# Fitting an antibody to a TipAS antibiotic-recognition domain

A helix-borne tyrosine marks the spot where both chains of the starting antibody Fv meet their target, a TipAS antibiotic-recognition domain-containing protein from Eubacteriales. Every structure here is modelled, and each change in binding comes from a computed assessment of the interface, with nothing measured in an experiment.

Target sequence: MKGIVEQTELLTKHLTADLSRDTASPEVQEAVSNLIAFCEENNKGIDMGENYWPFTAESYQSNPIYIEVNDRKYGVGASKFIGNAIKEYIDRR

Starting design: VH: QVQLQESGPGLVKPSQTLSLSCTVSGGSIKGGFSLWSWIRQYPGKGLEWIGYILPGDDTEYNPSLKSRITISQHTSENQFSLKLNSVTVADTAVYYCARSGWIFGLYRPTGIWGQGTMVTVSS VL: QSVLTQPPSASGSPGQSVTISCTGTSSDIDTIYFVSWYQHHPGKAPKLIISEVSFRPSGVPDRFSGSKSGNTASLTVSGLQAEDEAEYYCSSYDTNLAEVFGGGTKLTVL

Computed backbone of the complex, before any changes:
Amino acid sequence: MKGIVEQTELLTKHLTADLSRDTASPEVQEAVSNLIAFCEENNKGIDMGENYWPFTAESYQSNPIYIEVNDRKYGVGASKFIGNAIKEYIDRR
Amino acid sequence: QVQLQESGPGLVKPSQTLSLSCTVSGGSIKGGFSLWSWIRQYPGKGLEWIGYILPGDDTEYNPSLKSRITISQHTSENQFSLKLNSVTVADTAVYYCARSGWIFGLYRPTGIWGQGTMVTVSS
Amino acid sequence: QSVLTQPPSASGSPGQSVTISCTGTSSDIDTIYFVSWYQHHPGKAPKLIISEVSFRPSGVPDRFSGSKSGNTASLTVSGLQAEDEAEYYCSSYDTNLAEVFGGGTKLTVL
Repeated sequence: MKGIVEQTELLTKHLTADLSRDTASPEVQEAVSNLIAFCEENNKGIDMGENYWPFTAESYQSNPIYIEVNDRKYGVGASKFIGNAIKEYIDRR
Repeated sequence: QVQLQESGPGLVKPSQTLSLSCTVSGGSIKGGFSLWSWIRQYPGKGLEWIGYILPGDDTEYNPSLKSRITISQHTSENQFSLKLNSVTVADTAVYYCARSGWIFGLYRPTGIWGQGTMVTVSS
Repeated sequence: QSVLTQPPSASGSPGQSVTISCTGTSSDIDTIYFVSWYQHHPGKAPKLIISEVSFRPSGVPDRFSGSKSGNTASLTVSGLQAEDEAEYYCSSYDTNLAEVFGGGTKLTVL
């Protein structure tokens, strides 16, 4: 439990380390790919569906609870940054 | 494919402790950010959440039942359990175990429930 | 304390659409953002059909959809079929992460 939660938070903190970056940049895309890969590995054996990540990206971008929680944790604008990075990642797949 | 199955006695006497187990197959209780949950349904009524446990032994319980509940995980058997103390006839219900997701961040509920087990509290 | 209110019953004819409501109290607006919907045929395990208001898990037909307006979440079943006859429960959790279920809606296919 602690290891998975801590690693997820570490990967998210790494992704949000510089919110001024272009979410399409190689550095941001590598960070978000690591976060997504970690999540998918920890849900192995579950069919997450093709809409899982698009919906998740939209939640980070526009769900007020996601925005409040993540912006408090990772900085103002972090939730939308995470959502934009995820959307850019899935658009390139 | 992850599957869950409840097991335990179908009849328990008043004032005793109800003990149920949920066996997880096709996956690991240690894996993911799953909330391993117990839910019950009274005869002819709706669903009531009992509580859940995370892989690190953190628990949350329904406040109305909290003083009587213990939820534990048993990773060597790939199981988690419910103990409900001091039962009465009001605890007669179908008991379900379920795998839920984490509500914040990247881990969404998967909606995997066991088939349920009927528990009758009667003298 | 969160309360989710559902109508006790709903009905529709095959091929029609039915909408089931799930209303939180005005003081619990945050619970509406995390509403899930379960389909329960008696004698079987409940099946998650919608989570987080409108997300449809893999394997759930697209004729099931979810939405919200204000403190009310809605499940819409379009193209109604006989196998849709079941009990439907909404659920959510409050800011303390305690889970709550609505009272359930029995959907009858006429």

That tyrosine is the target's Tyr52. Antibody residues are marked HC (heavy chain) or LC (light chain) and numbered sequentially along each chain; unmarked residues belong to the target. Each trial modifies the current lead, initially the starting design, and is compared with it.

## Trial 1

What does LC Ser58 to Asp do?

Predicted binding is weaker, so the current lead stays. The serine, in CDR-L2, hydrogen-bonds to Asp47 in a target loop. Aspartate rests against Gly49 and bonds to the Glu50 backbone, but puts a negative charge beside Asp47. Repulsion and the lost serine bond probably outweigh the new contacts.

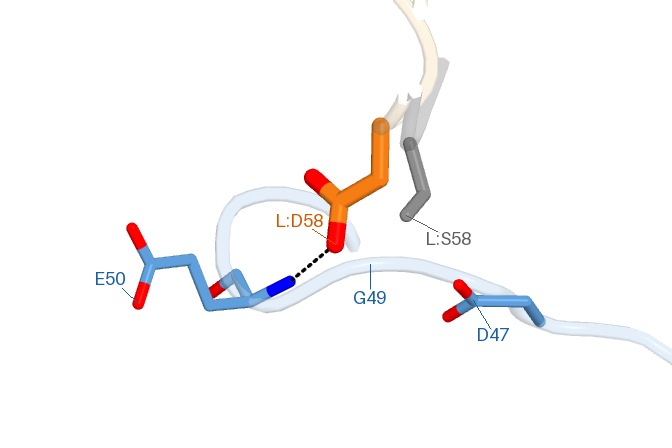
LC Ser58 to Asp near Asp47, Gly49 and Glu50, with the old side chain gray, the new one orange and target residues blue. Each close-up shows one of several predicted models, with close polar atoms joined by dashes; the text follows the consensus of the predictions, so the two can differ.

## Trial 2

How do HC Leu106 to Met and LC Glu52 to Lys fare together?

Predicted affinity is much lower, and both are dropped. The CDR-H3 leucine lies against Trp53 and bonds to Tyr52 through its backbone. The CDR-L2 glutamate touches Phe55 and hydrogen-bonds to Ser59 and Tyr66. Lysine cannot accept those bonds, but without a reliable pose either substitution could be responsible.

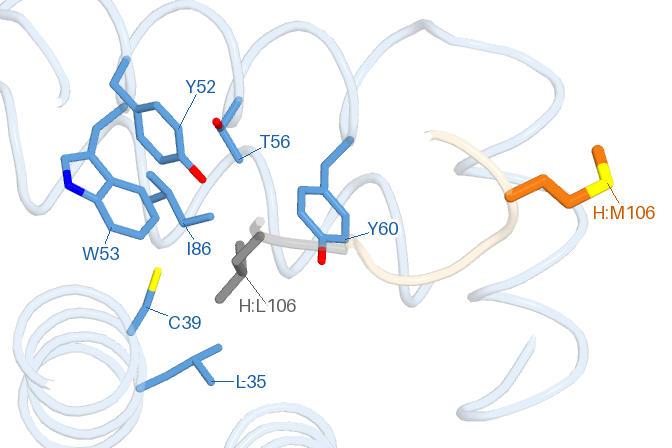
HC Leu106 to Met, overlaid on the earlier pose, near Leu35, Cys39, Tyr52 and Trp53.

## Trial 3

What follows from LC Phe55 to Ser?

The substitution is expected to hurt badly and is discarded. This CDR-L2 ring sits against Asn51, Tyr52 and the target's own Phe55. The variant's placement is uncertain, but a small polar serine would plausibly leave that aromatic patch uncovered.

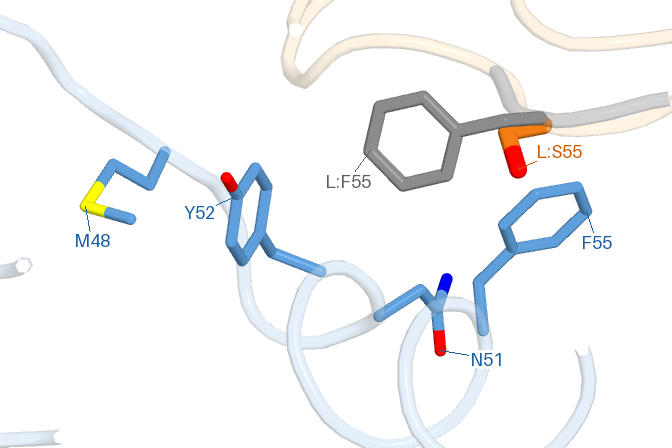
LC Phe55 to Ser, overlaid on the earlier pose, near Met48, Asn51, Tyr52 and target Phe55.

## Trial 4

What is the effect of HC Gly32 to Arg with HC Tyr107 to Arg?

Predicted binding is weaker, and neither is kept. The CDR-H1 glycine only grazes Ile4 and Asn42, while the CDR-H3 tyrosine contacts Cys39 and makes a backbone bond to Tyr52. Two long, charged side chains may fit poorly here, though no dependable pose shows which matters.

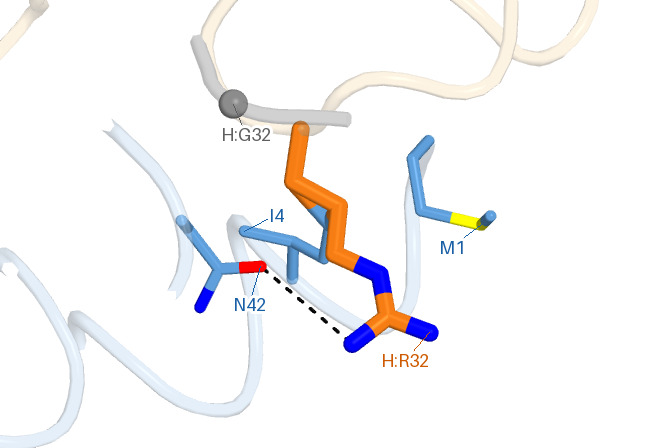
HC Gly32 to Arg near Met1, Ile4 and Asn42.

## Trial 5

How does the design respond to LC Ser54 to Phe?

Predicted affinity is lower, so serine remains. It sits in CDR-L2, just brushing target Phe55. A ring might be too bulky here, but the variant cannot be placed with confidence, and so faint an original contact explains little.

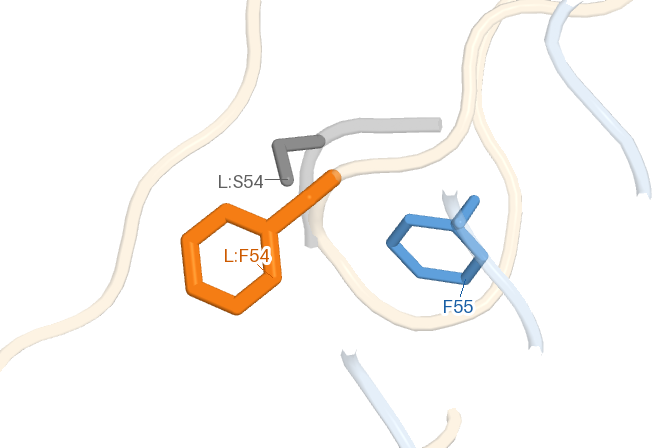
LC Ser54 to Phe beside target Phe55.

## Trial 6

What happens with LC Tyr33 to Val plus LC Ser58 to Ala?

The pair is expected to hurt and is set aside. The CDR-L1 tyrosine covers Pro64 and Ile65, whereas valine scarcely reaches Ile65. Alanine gives up the hydrogen bond to Asp47.

The pose also shifts: HC Leu54, HC Trp102 and HC Phe104 gain contacts with Met1, Ile4 and Ile86 respectively, while HC Pro55 leaves Met1 and LC Asp30 leaves Ile65. The gains apparently fall short, and the two substitutions' effects cannot be separated.

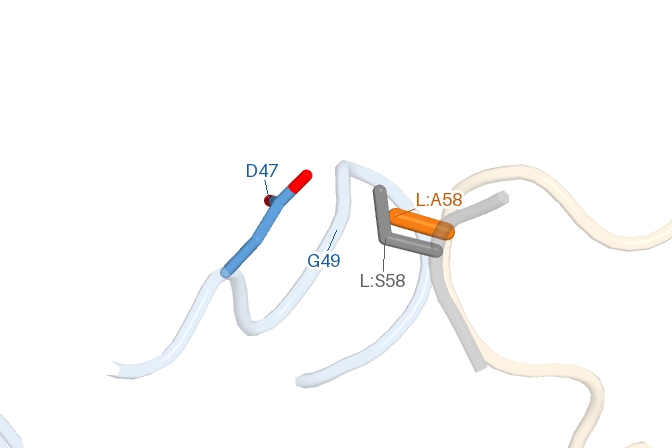
LC Ser58 to Ala near Asp47 and Gly49.

## Trial 7

What comes of LC Ser51 to Ala?

Predicted binding is essentially unchanged, and the current lead stands. This framework serine skims target Phe55, and alanine makes no lasting contact. Elsewhere, HC Trp102 meets Val5. The serine hydroxyl seems to contribute little.

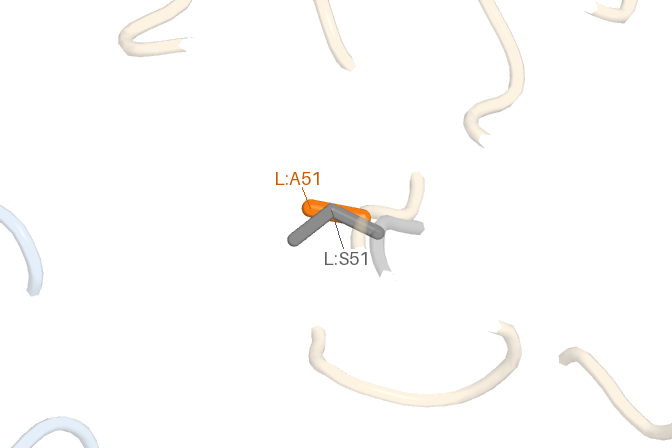
LC Ser51 to Ala, with no target residue close enough to be drawn.

## Trial 8

How does HC Tyr107 to His combine with LC Glu52 to Leu?

Predicted affinity is far lower; neither carries forward. Histidine offers a smaller ring toward Cys39, and leucine cannot reproduce glutamate's hydrogen bonds to Ser59 and Tyr66. No trustworthy pose emerges. The shared loss of LC Glu52 here and in trial 2 suggests that its carboxylate matters, without isolating it.

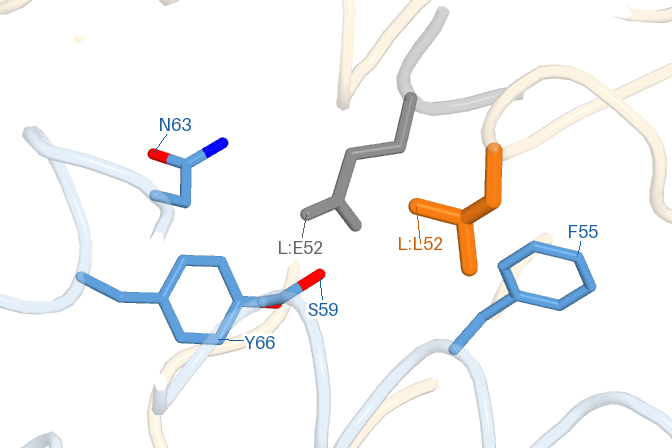
LC Glu52 to Leu near target Phe55, Ser59, Asn63 and Tyr66.

## Trial 9

What do HC Pro55 to Met and LC Ser54 to Met do together?

They are expected to hurt, leaving the current lead in place. The proline, in CDR-H2, rests on Met1, and the serine lies at the edge of target Phe55. The result fits trial 5's hint that bulk is unwelcome at LC position 54, but the pose is uncertain and losing the rigid proline could also matter.

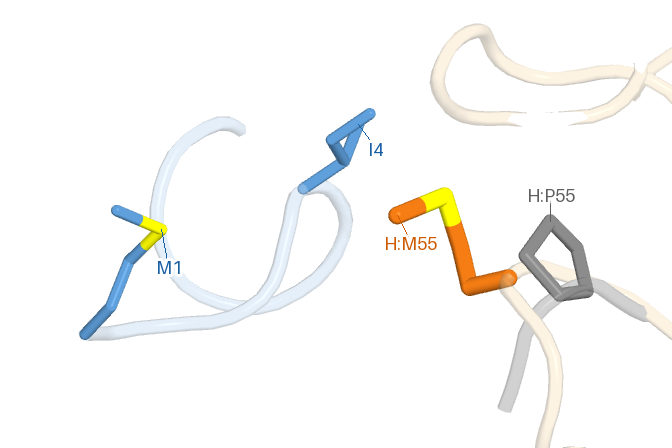
HC Pro55 to Met near Met1 and Ile4.

## Trial 10

What results from HC Gly105 to Asp alongside LC Phe55 to Ile?

Predicted binding is much weaker, and both are rejected. The glycine's backbone bonds to Tyr66, and adding a side chain may crowd or reshape CDR-H3. Isoleucine is hydrophobic but offers Tyr52 and target Phe55 no flat ring. Either explanation is tentative, since the complex is not reliably modelled.

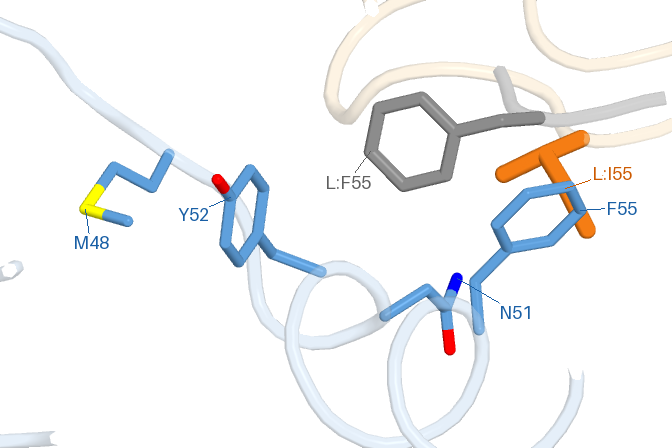
LC Phe55 to Ile, overlaid on the earlier pose, near Met48, Asn51, Tyr52 and target Phe55.

## Trial 11

How does LC Phe55 to Met fare?

Predicted affinity is again far lower, so phenylalanine stays. Methionine is of similar size and also nonpolar, yet yields no convincing pose. Together with the serine result, this suggests that the patch around Asn51, Tyr52 and target Phe55 needs an aromatic ring's shape as well as hydrophobicity.

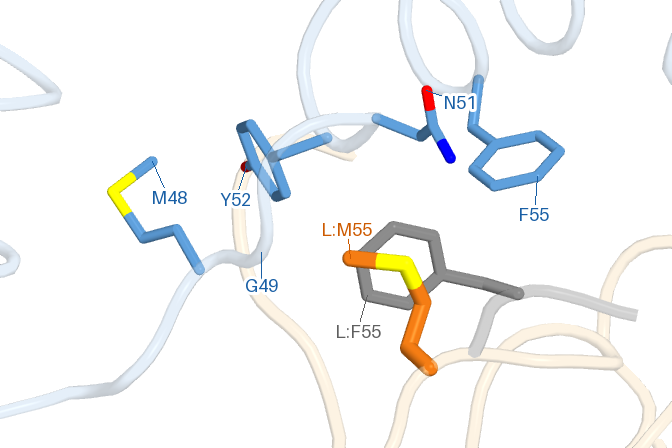
LC Phe55 to Met near Met48, Gly49, Asn51, Tyr52 and target Phe55.

## Trial 12

What happens when HC Pro55 to Leu accompanies HC Arg108 to Thr?

The combination is expected to hurt severely and is dropped. The proline touches only Met1, whereas the CDR-H3 arginine lies along Tyr52 and target Phe55, bonding to Thr56 and, through its backbone, to Tyr52. Threonine is probably too short to do all this, although the paired change and doubtful pose leave the cause open.

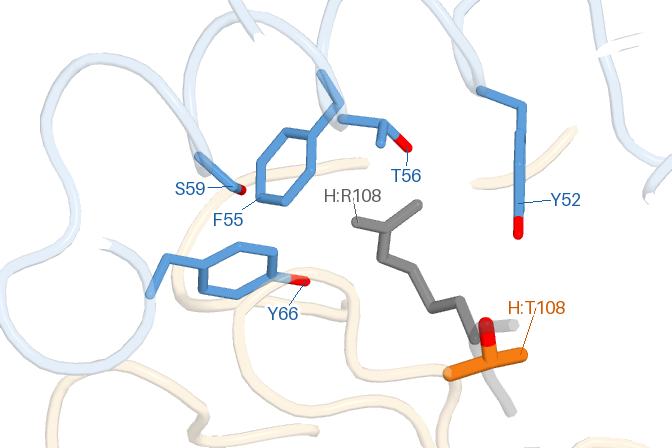
HC Arg108 to Thr, overlaid on the earlier pose, near Tyr52, target Phe55 and Thr56.

## Trial 13

What does HC Arg99 to Phe change?

Predicted binding is weaker, and arginine is retained. From the base of CDR-H3, it hydrogen-bonds to Asn43 and leans on Ile46. Phenylalanine could suit the isoleucine but cannot supply that bond, a plausible cause given that no secure pose is available to check.

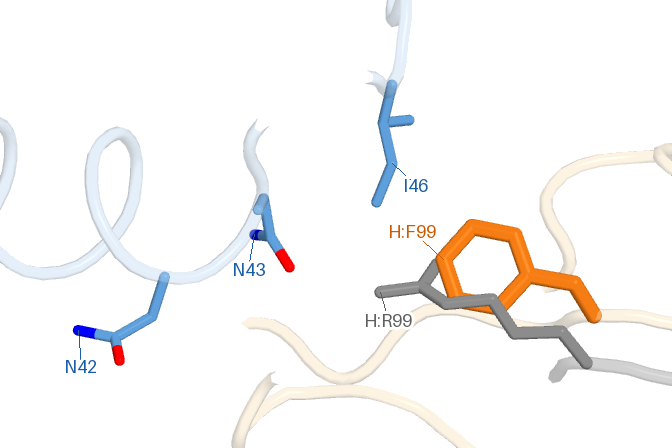
HC Arg99 to Phe near Asn42, Asn43 and Ile46.

## Trial 14

What is the effect of LC Tyr33 to Thr?

Predicted affinity is lower, so the current lead is unchanged. The variant's position is unresolved, but threonine, like valine in trial 6, is probably too small to span Pro64 and Ile65 as the tyrosine ring does.

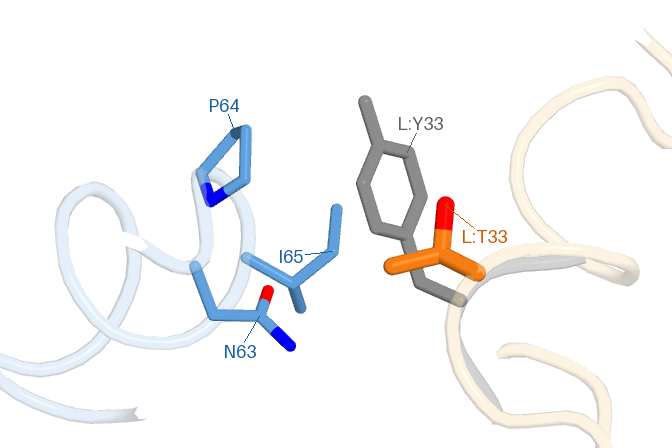
LC Tyr33 to Thr, overlaid on the earlier pose, near Asn63, Pro64 and Ile65.

## Trial 15

How do HC Gly31 to Arg and HC Gly32 to Ser fare together?

Predicted binding is stronger, and this variant becomes the current lead. Both CDR-H1 glycines graze Asn42, and the second also Ile4. Their replacements each touch both residues just as lightly, while HC Pro55 loses Met1. These contacts do not explain the gain. Replacing flexible glycines may steady the loop, but neither substitution can be credited alone.

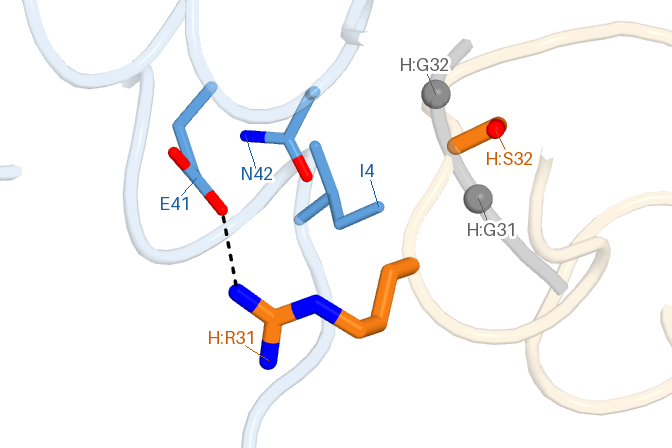
HC Gly31 to Arg and HC Gly32 to Ser near Ile4, Glu41 and Asn42.

## Trial 16

What follows from LC Asp30 to Lys?

The substitution is expected to help and joins the current lead. Both side chains rest against Ile65 from CDR-L1, so the contacts alone give no reason. A positive charge may suit nearby Glu68 better than a negative one, though no salt bridge is modelled.

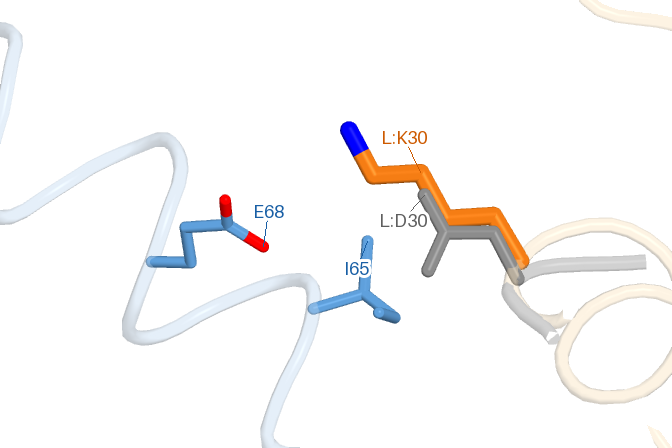
LC Asp30 to Lys near Ile65 and Glu68.

## Trial 17

How does the design respond to LC Tyr33 to Asp?

Predicted affinity is much lower, and tyrosine stays. Aspartate still meets Ile65 but loses Pro64. Other contacts go too: HC Phe104 with Val69, LC Phe34 with Tyr66, and the LC Glu52 bond to Ser59. Every smaller residue tried here accompanies a decline, and a charge against this nonpolar surface probably adds to the cost.

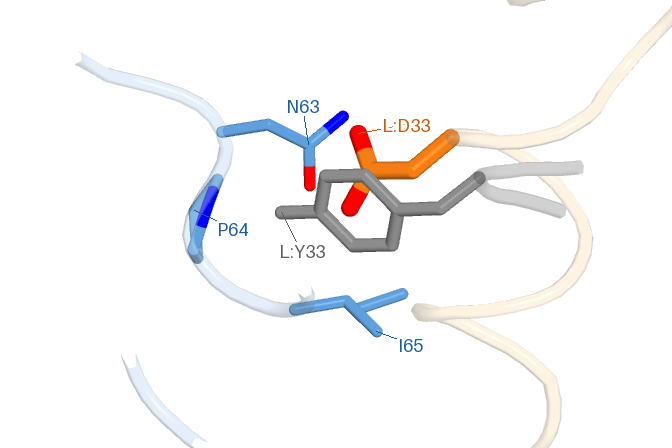
LC Tyr33 to Asp near Asn63, Pro64 and Ile65.

## Trial 18

What comes of LC Phe34 to Asn?

Predicted binding is far weaker, so the substitution is discarded. In the current lead, this CDR-L1 ring sits against Ile65 and Tyr66; asparagine hardly reaches Ile65. HC Phe104 also loses Val69, and HC Tyr107 loses both its hydrogen bond to Thr8 and its contact with Cys39. The ring may therefore help seat CDR-H3 as well.

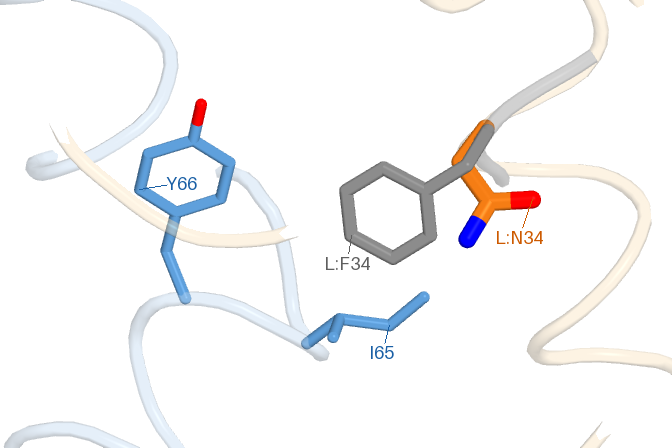
LC Phe34 to Asn near Ile65 and Tyr66.

## The final design

The best design is that of trial 16, carrying HC Gly31 to Arg, HC Gly32 to Ser and LC Asp30 to Lys. Its predicted binding is far stronger than the starting design's, with moderate confidence in the modelled interface.

Final design: VH: QVQLQESGPGLVKPSQTLSLSCTVSGGSIKRSFSLWSWIRQYPGKGLEWIGYILPGDDTEYNPSLKSRITISQHTSENQFSLKLNSVTVADTAVYYCARSGWIFGLYRPTGIWGQGTMVTVSS VL: QSVLTQPPSASGSPGQSVTISCTGTSSDIKTIYFVSWYQHHPGKAPKLIISEVSFRPSGVPDRFSGSKSGNTASLTVSGLQAEDEAEYYCSSYDTNLAEVFGGGTKLTVL

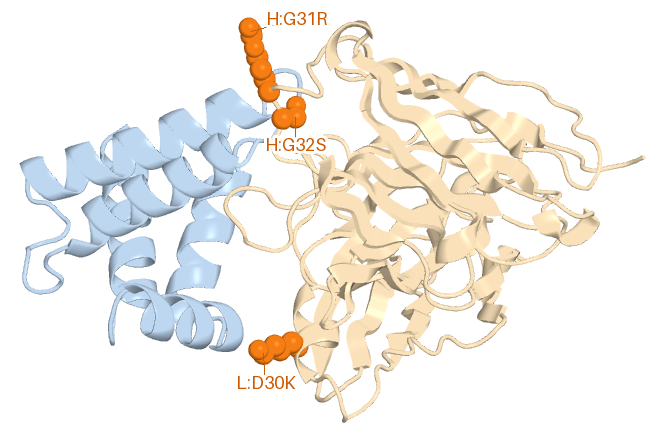
The whole final complex, with the target pale blue, the binder pale orange and side chains that differ from the start as orange spheres.

## What this target wants from a binder

The predictions favor aromatic rings on two patches: LC Phe55 against Asn51, Tyr52 and target Phe55, and LC Tyr33 and LC Phe34 along Pro64, Ile65 and Tyr66. They also favor a long hydrogen-bond donor at HC Arg99 for Asn43 and a small neutral hydroxyl at LC Ser58 for Asp47.

The model further relies on CDR-H3, with backbone bonds from HC Gly105 to Tyr66 and from HC Leu106 and HC Arg108 to Tyr52. HC Leu106 covers Leu35, Cys39 and Trp53, HC Tyr107 reaches Thr8 and Cys39, and the long HC Arg108 bonds to Thr56. The LC Glu52 carboxylate pairs with Ser59 and Tyr66. These residues look worth keeping, though they were changed only in pairs.

Predicted gains lie at the rim, with HC Arg31 and HC Ser32 together, and with LC Lys30. The predictions argue against smaller or non-aromatic replacements for the light-chain rings, a negative charge beside Asp47, and bulk at LC position 54.